# Mutating a minibinder against LolB

The binder covered a patch of β-strands and neighbouring loops on the outer-membrane lipoprotein LolB from Pseudomonadota, where nonpolar side chains lay among charged and polar ones. All structures and outcomes here came from computation, and none was measured.

Target sequence: MTLLRHLIGIGMLGILLAGCGNQSTKPDLPARPARESISRFALDGRMAISQAGRSNTLRISWEHTPASDLIGFASPLGNQLAELQRDAQGARWTSADGERREAGSADQLMARLTETPVPLDSLALWVLGRIGSQAEVIQRDPFGRLLIAVEQAWTVRITSYENDSVNALPATLEAERPGLRVKLAIEAWQP

Starting binder, 92 residues: DDDEVERLLRRFFERGGFRLILFRTGNQWRAIAWFRAPDGNWFALSLRLRRTPDGRIVLESSKVSSDPDDEDAERIAEPIVAAFRRELERLQ

Predicted starting complex, target first:
């Protein structure tokens, strides 16, 4: 009884340790649906914005549905800085110090906040490894997944996917225009 | 000379005030040239070039995008594409 229990415990531990020592890939993730079928998501990650020789890093949380967006921005240490909300009525920005900005659309609001806003509707596709119908694909990987595209005068690069599955979601991506680069590192997806 | 394709693209677009990025895969070149309209909107012109077996360089396609989307983007880019096509033919 005791020896068999120890042998089973050693075997289970040995199985866990018998991986190639240093796994070069992430643990198994849940099977994902086709990226084209995803209409709602939540993500957490880090965003780096480089403009005019300056670079700022933020933590980002994003809840997206066909009808709404809620985007939270925080400092690298996790302090809430601002929130962007979008729905059928328009878009609203609220900063941690109580400043509020509003516009009829998220793009109009982002234009008031930066000189070269990333288009939010396009970004919602890009984070899924998707592009709009008028985008141009420059390169796909051997699995047929997007690597480089041009959309709305942005160059979009998916710099890594979470694993080698054809339905894997992006883990890192960049959007670039002369004088502006936005990098997004996605740390968690829901679903 | 494959370097000649890159030199032509840079000479035409960069001297014309465009910011240019190039990608190459084998006998194909992809060029993305950015410009701004007078109203400040960004446009990106994407070109695909290929070397044929007889050594000629052909412009296989051109595509334009803008931010925001502009229904006239193709018409706005057309003079630029036409001028580039003339330069490409002149050098061959």
């Amino acid at each position: 009884m005791t020896l068999l229990r120890h042998l089973i415990g050693i075997g289970m531990l040995g199985i866990l340790l018998a991986g190639c020592g240093n796994q070069s890939t992430k643990p198994d993730l849940p099977a994902r649906p086709a990226r084209e079928s995803i209409s709602r998501f939540a993500l957490d990650g880090r965003m780096a914005i480089s403009q005019a020789g300056r670079s700022n890093t933020l933590r980002i949380s994003w809840e997206h549905t066909p009808a709404s967006d809620l985007i939270g921005f925080a400092s690298p240490l996790g302090n809430q800085l601002a929130e962007l909300q979008r729905d059928a009525q328009g878009a609203r920005w609220t900063s941690a110090d109580g400043e509020r900005r509003e516009a009829g659309s998220a793009d109009q609001l982002m234009a008031r906040l930066t000189e070269t806003p990333v288009p939010l509707d396009s970004l919602a596709l890009w984070v899924l490894g998707r592009i709009g119908s008028q985008a141009e694909v420059i390169q796909r990987d051997p699995f047929g997944r997007l690597l480089i595209a041009v959309e709305q005068a942005w160059t979009v690069r998916i710099t890594s996917y979470e694993n080698d599955s054809v339905n894997a979601l992006p883990a890192t991506l960049e959007a670039e225009r002369p004088g502006l680069r936005v990098k997004l590192a996605i740390e968690a997806w829901q679903p | 000379d494959d370097d000649e394709v890159e030199r032509l693209l840079r000479r035409f677009f960069e001297r014309g005030g465009f910011r240019l990025i190039l990608f190459r895969t084998g006998n194909q070149w992809r060029a993305i040239a950015w410009f701004r309209a007078p109203d400040g909107n960004w446009f990106a012109l994407s070109l695909r070039l290929r070397r044929t077996p007889d050594g000629r360089i052909v412009l296989e396609s051109s595509k334009v995008s803008s931010d925001p989307d502009d229904e006239d983007a193709e018409r706005i880019a057309e003079p630029i594409v036409a001028a580039f096509r003339r330069e490409l033919e002149r050098l061959q």

At the start, the binder's strands laid Phe23 and Ile32 against target Ile138, and Trp34 and Trp42 against target Pro178. Each step mutated the baseline, meaning the best binder up to that point, and was compared with it.

Step 1. W42H with A44Y, both in the third strand, ranked far lower. Trp42 had rested on target Arg177 and Pro178, and Ala44 on target Ala153, but the variant could not be placed reliably. Shrinking the tryptophan or crowding the alanine's site could each have been responsible.

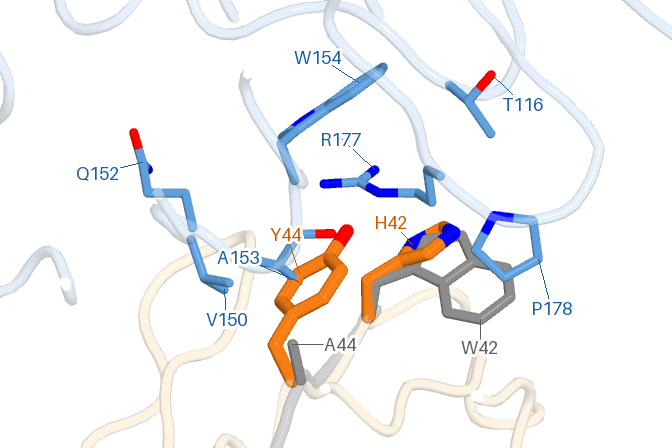
W42H and A44Y laid onto the earlier pose, with old side chains gray, new ones orange and target residues, including Ala153, Arg177 and Pro178, blue. Each close-up shows one of several predicted models, with close polar atoms joined by dashes; the text counts only contacts that most of the models share.

Step 2. D67F ranked higher and became the baseline. This loop aspartate had touched target Gln152 and formed a salt bridge with target Arg177. Phenylalanine gave up the bridge but also reached target Asp107, Pro117, Val118 and Pro119, so covering that largely nonpolar patch probably outweighed the lost charge pair. Binder Asp69 gained a hydrogen bond to target Gln152.

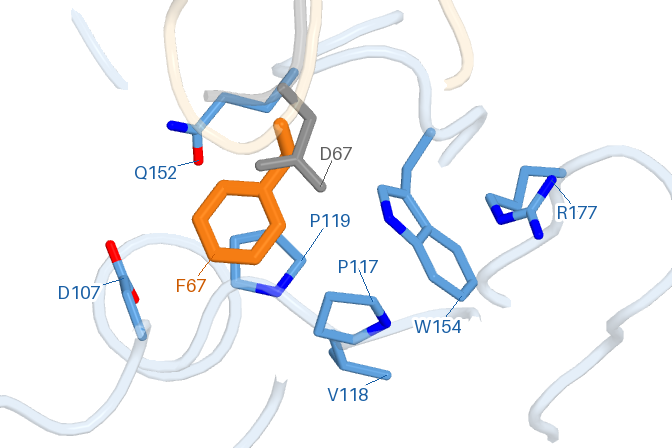
D67F beside target Pro117, Val118, Pro119, Gln152 and Arg177.

Step 3. The loop mutation S66A was predicted to be harmful and was dropped. Serine and alanine both only grazed target Gln152 and Ala153. Binder Asp69 lost its hydrogen bond, hinting at a shift in the loop, but direct contacts did not explain the result.

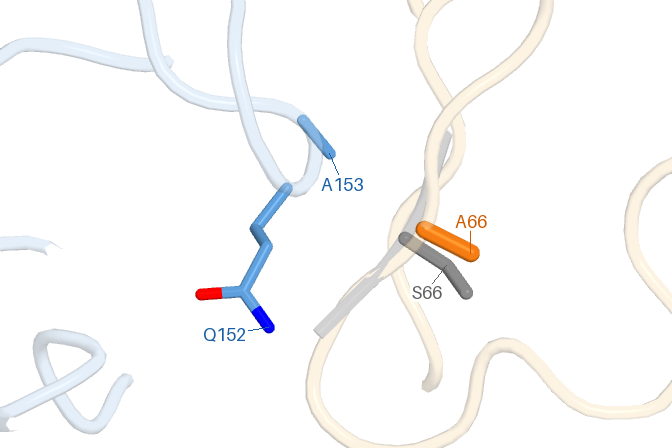
S66A near target Gln152 and Ala153.

Step 4. S66H ranked far lower. Histidine made no more contact with the target than serine had, and the bond from binder Asp69 again disappeared. Serine may have supported the loop's shape, though the size of the drop went unexplained.

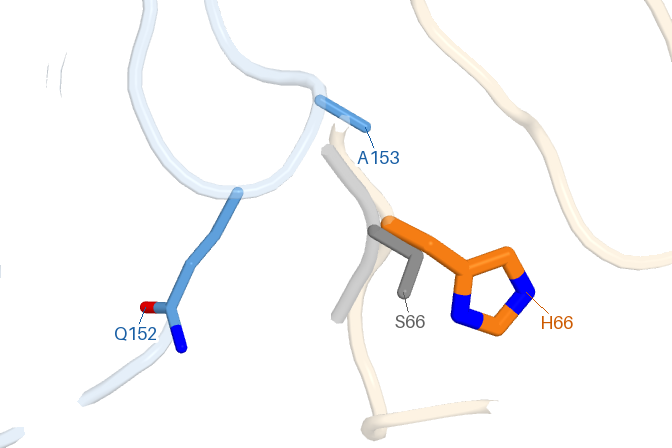
S66H near target Gln152 and Ala153.

Step 5. S65L, in the fourth strand, was predicted to be very harmful. Serine had sat against target Gln152 and hydrogen-bonded to the backbone of target Ala153. With leucine, which is bulkier and lacks a hydroxyl, no dependable complex emerged, suggesting that this site suited a small polar residue.

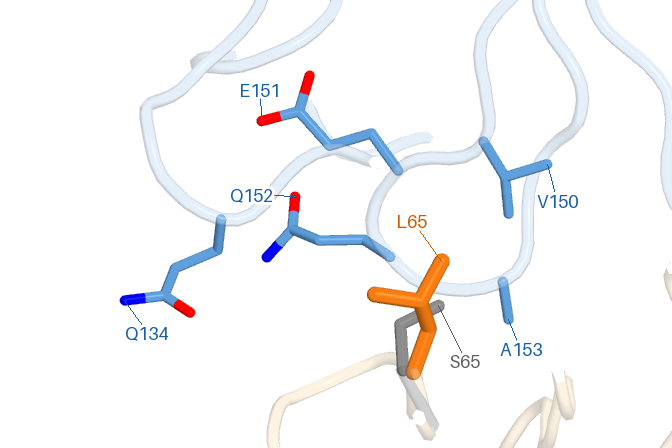
S65L laid onto the earlier pose, by target Val150, Gln152 and Ala153.

Step 6. F67E ranked far below the baseline. The ring had covered target Pro117 through Pro119, and without it the binder's placement became uncertain. A carboxylate was probably a poor match for that nonpolar surface, especially beside target Asp107.

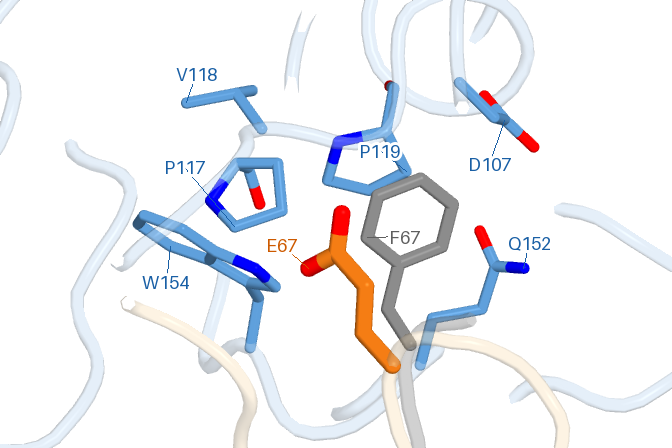
F67E laid onto the earlier pose, by target Asp107, Pro117, Val118 and Pro119.

Step 7. Together, W42Q and K63L ranked far lower. Trp42 had lain on target Arg177 and Pro178, while Lys63, in the fourth strand, had skimmed target Gln134 through Glu136. The binder now sat elsewhere, with Gln42 at target Pro30 and Ala31, and Leu63 on target Arg40, Phe41 and Ala42. As in step 1, losing the tryptophan may have removed an anchor, but neither step isolated it.

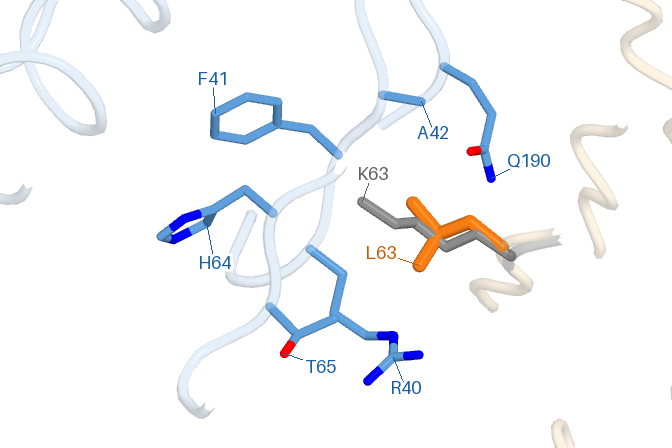
K63L with the old binder laid onto the new pose, near target Arg40, Phe41 and Ala42.

Step 8. F67Q was predicted to be harmful. Glutamine hydrogen-bonded to the target at Trp154, Arg177 and the Pro117 backbone, but gave up the ring's contacts with target Asp107 and Val118. The new polar bonds apparently did not repay the loss of a broad aromatic face.

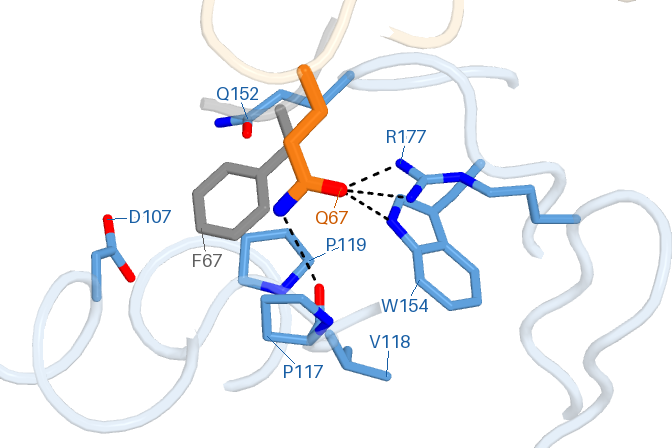
F67Q among target Pro117, Pro119, Trp154 and Arg177.

Step 9. F23L, in the first strand, ranked lower. Phenylalanine had pressed against target Ile138 and Ile148, which leucine scarcely reached. Since both side chains are nonpolar, reach and shape seemed to matter here.

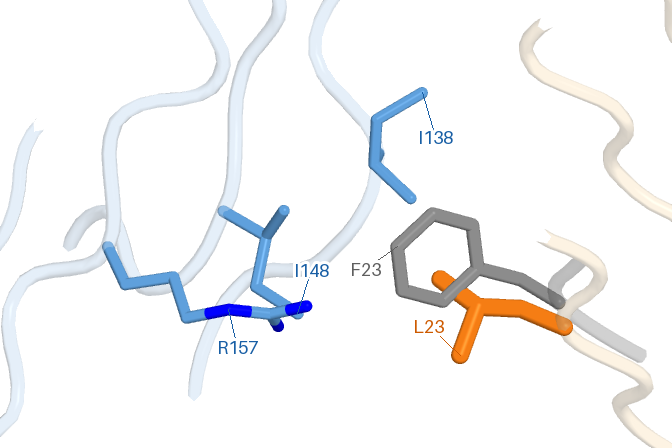
F23L opposite target Ile138, Ile148 and Arg157.

Step 10. S65Y ranked below the baseline. Tyrosine lay against target Val150, Gln152 and Ala153 and hydrogen-bonded to target Glu136, but serine's bond to the backbone of target Ala153 was gone. The added surface apparently could not replace serine's close fit.

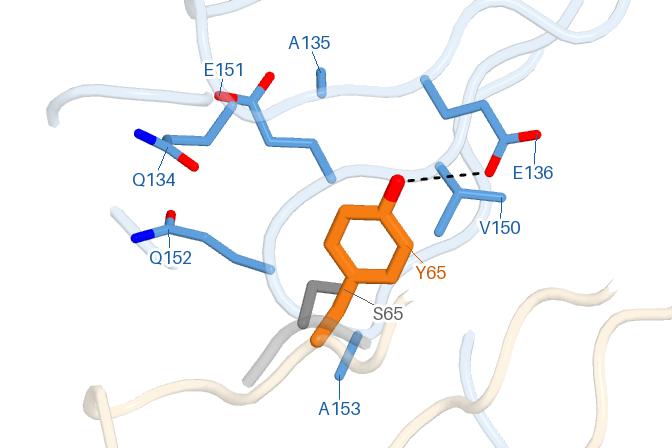
S65Y with target Glu136, Val150, Gln152 and Ala153.

Step 11. F67L was predicted to be strongly harmful. Where phenylalanine had spanned the target loop around Val118, leucine yielded no trustworthy arrangement. It fared worse than glutamine, so nonpolar character alone seemed insufficient, and the flat ring itself probably mattered.

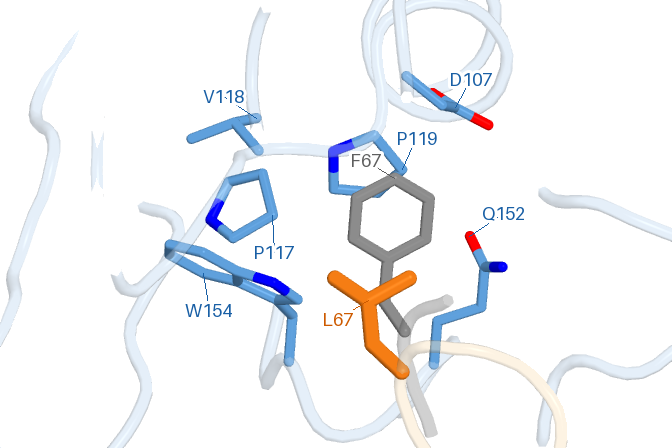
F67L by target Pro117, Val118, Pro119 and Trp154.

Step 12. F23S ranked far lower. The packing against target Ile138 and Ile148 vanished, and serine found no lasting partner. The decline from phenylalanine through leucine to serine suggested that these isoleucines needed a large nonpolar cover.

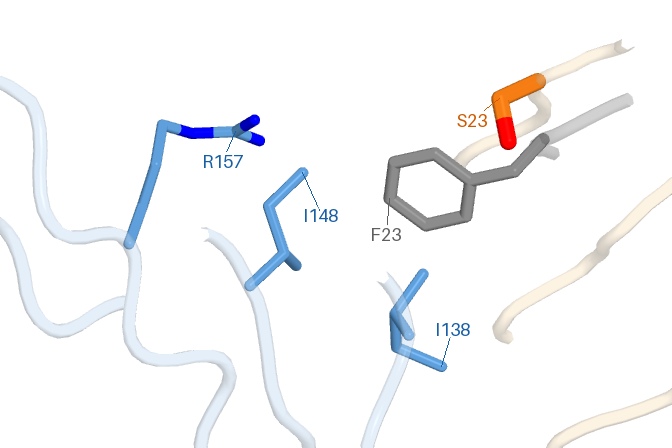
F23S opposite target Ile138, Ile148 and Arg157.

Step 13. R19P with I21Q was predicted to be helpful, and both mutations joined the baseline. At loop position 19, proline kept arginine's contact with target Pro178. In the first strand, Ile21 had only brushed target Arg157, whereas glutamine packed against target Thr155 and hydrogen-bonded to it and to target Glu176. The backbone of binder Phe67 also gained a bond to target Arg177. The amide may have suited this polar spot, or proline may have stiffened the loop; their effects were not separated.

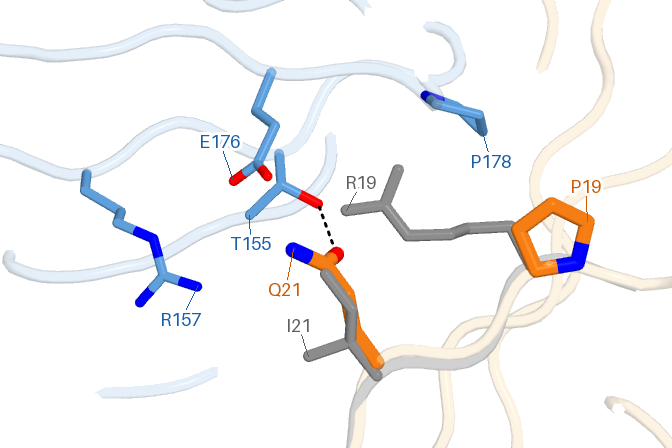
I21Q and R19P near target Thr155, Arg157, Glu176 and Pro178.

Step 14. Q21F with K63Y ranked far lower. Gln21 had bonded to target Thr155 and Glu176, and Lys63 to the backbone of target Gln134. With bulky rings at both polar sites, the model settled on no reliable complex, and either mutation could have been the cause.

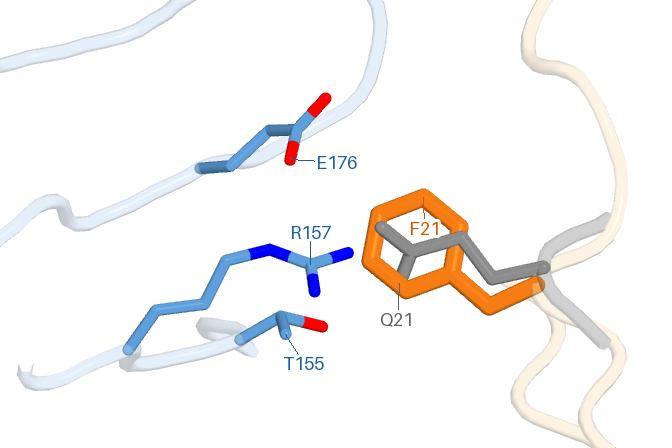
Q21F laid onto the earlier pose, by target Thr155, Arg157 and Glu176.

Step 15. The pair R30Q and S65N was predicted to be harmful. In the second strand, Gln30 stayed on target Ile138 but traded arginine's hydrogen bond to the backbone of target Val137 for one to target Glu136. Asn65 kept serine's contacts and added a bond to the backbone of target Gln152. These contacts offered no clear explanation.

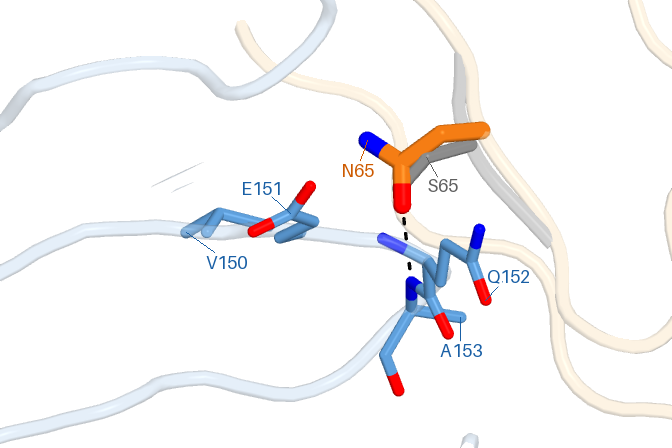
S65N beside target Val150, Glu151, Gln152 and Ala153.

Step 16. S46V ranked higher and was carried forward. Serine, in the third strand, had hardly met target Glu136 and Val150, while valine packed against both. Binder Lys63 also settled against that glutamate. Valine favors β-strands, and its methyl groups probably filled a gap at the interface.

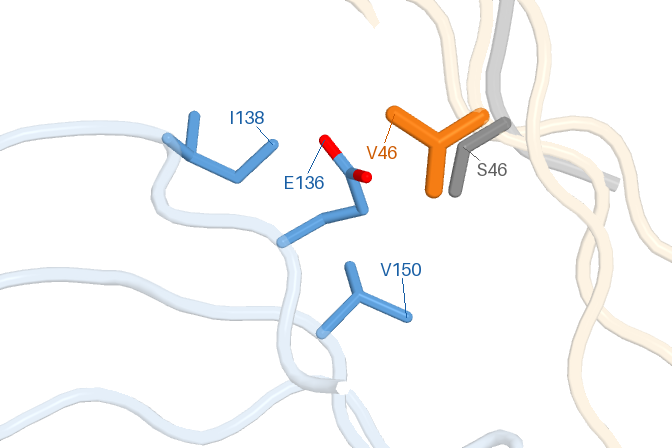
S46V facing target Glu136, Ile138 and Val150.

Step 17. D54S was predicted to be harmless but no improvement, so the baseline stood. Neither residue at this loop position kept up any contact with the target, which fitted the unchanged rank.

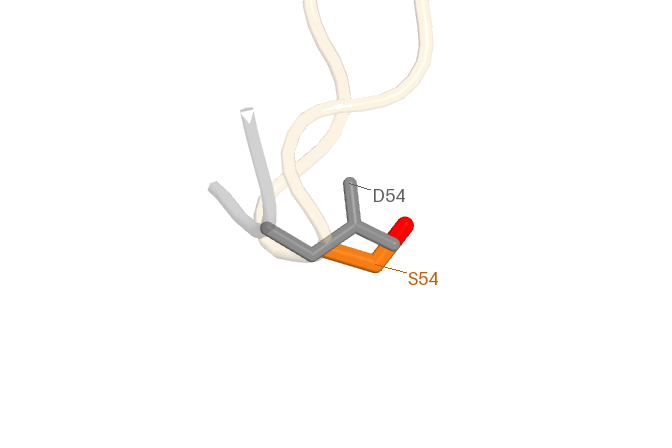
D54S, with no target residue close enough to be drawn.

Step 18. W34Y, in the second strand, ranked about level and was not adopted. Tryptophan had contacted target Ala153, Trp154, Arg177 and Pro178. Tyrosine kept the proline contact and hydrogen-bonded to target Thr155, while binder Gln21 lost its bond to that threonine. Gains and losses may have roughly cancelled.

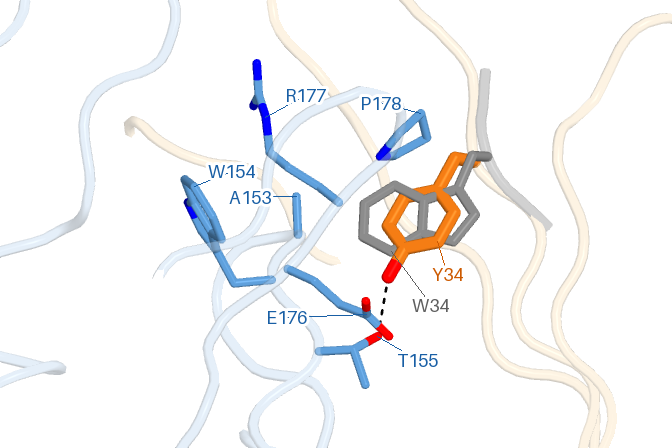
W34Y among target Ala153, Trp154, Thr155, Arg177 and Pro178.

The best design came from step 16, carried R19P, I21Q, S46V and D67F, and ranked far higher than the start, with a confidently predicted interface.

Final sequence: DDDEVERLLRRFFERGGFPLQLFRTGNQWRAIAWFRAPDGNWFALVLRLRRTPDGRIVLESSKVSSFPDDEDAERIAEPIVAAFRRELERLQ

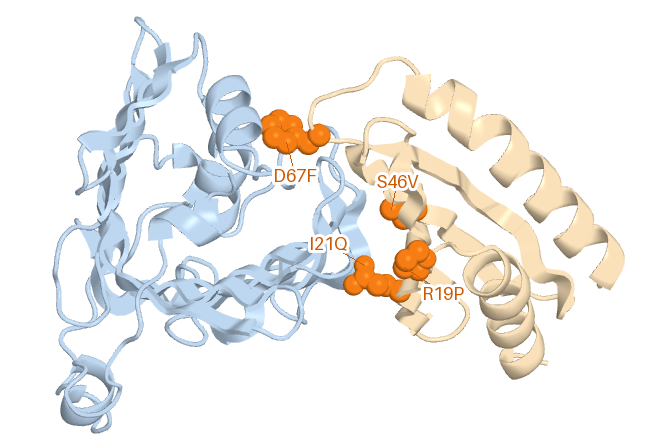
The final complex, with the target pale blue, the binder pale orange and side chains that differ from the start as orange spheres.

The predictions favored aromatic cover on the target's nonpolar patches: binder Phe67 over target Pro117 through Pro119, and binder Phe23 over target Ile138 and Ile148. Binder Trp34 and Trp42 met target Pro178, with tyrosine tolerated at 34, while binder Ile32 and Val46 supplied branched nonpolar side chains at target Val150. The favored polar residues were a small serine at binder position 65, bonded to the target's backbone, and glutamine at 21, facing target Thr155 and introduced together with proline at 19.

On the binder, the predictions argued against shrinking Phe23, replacing Phe67 with a nonaromatic residue, enlarging Ser65, or exchanging Ser66 for alanine or histidine. They also leaned toward keeping Arg30, Trp42, Ala44 and Lys63, although those positions were only ever mutated in pairs.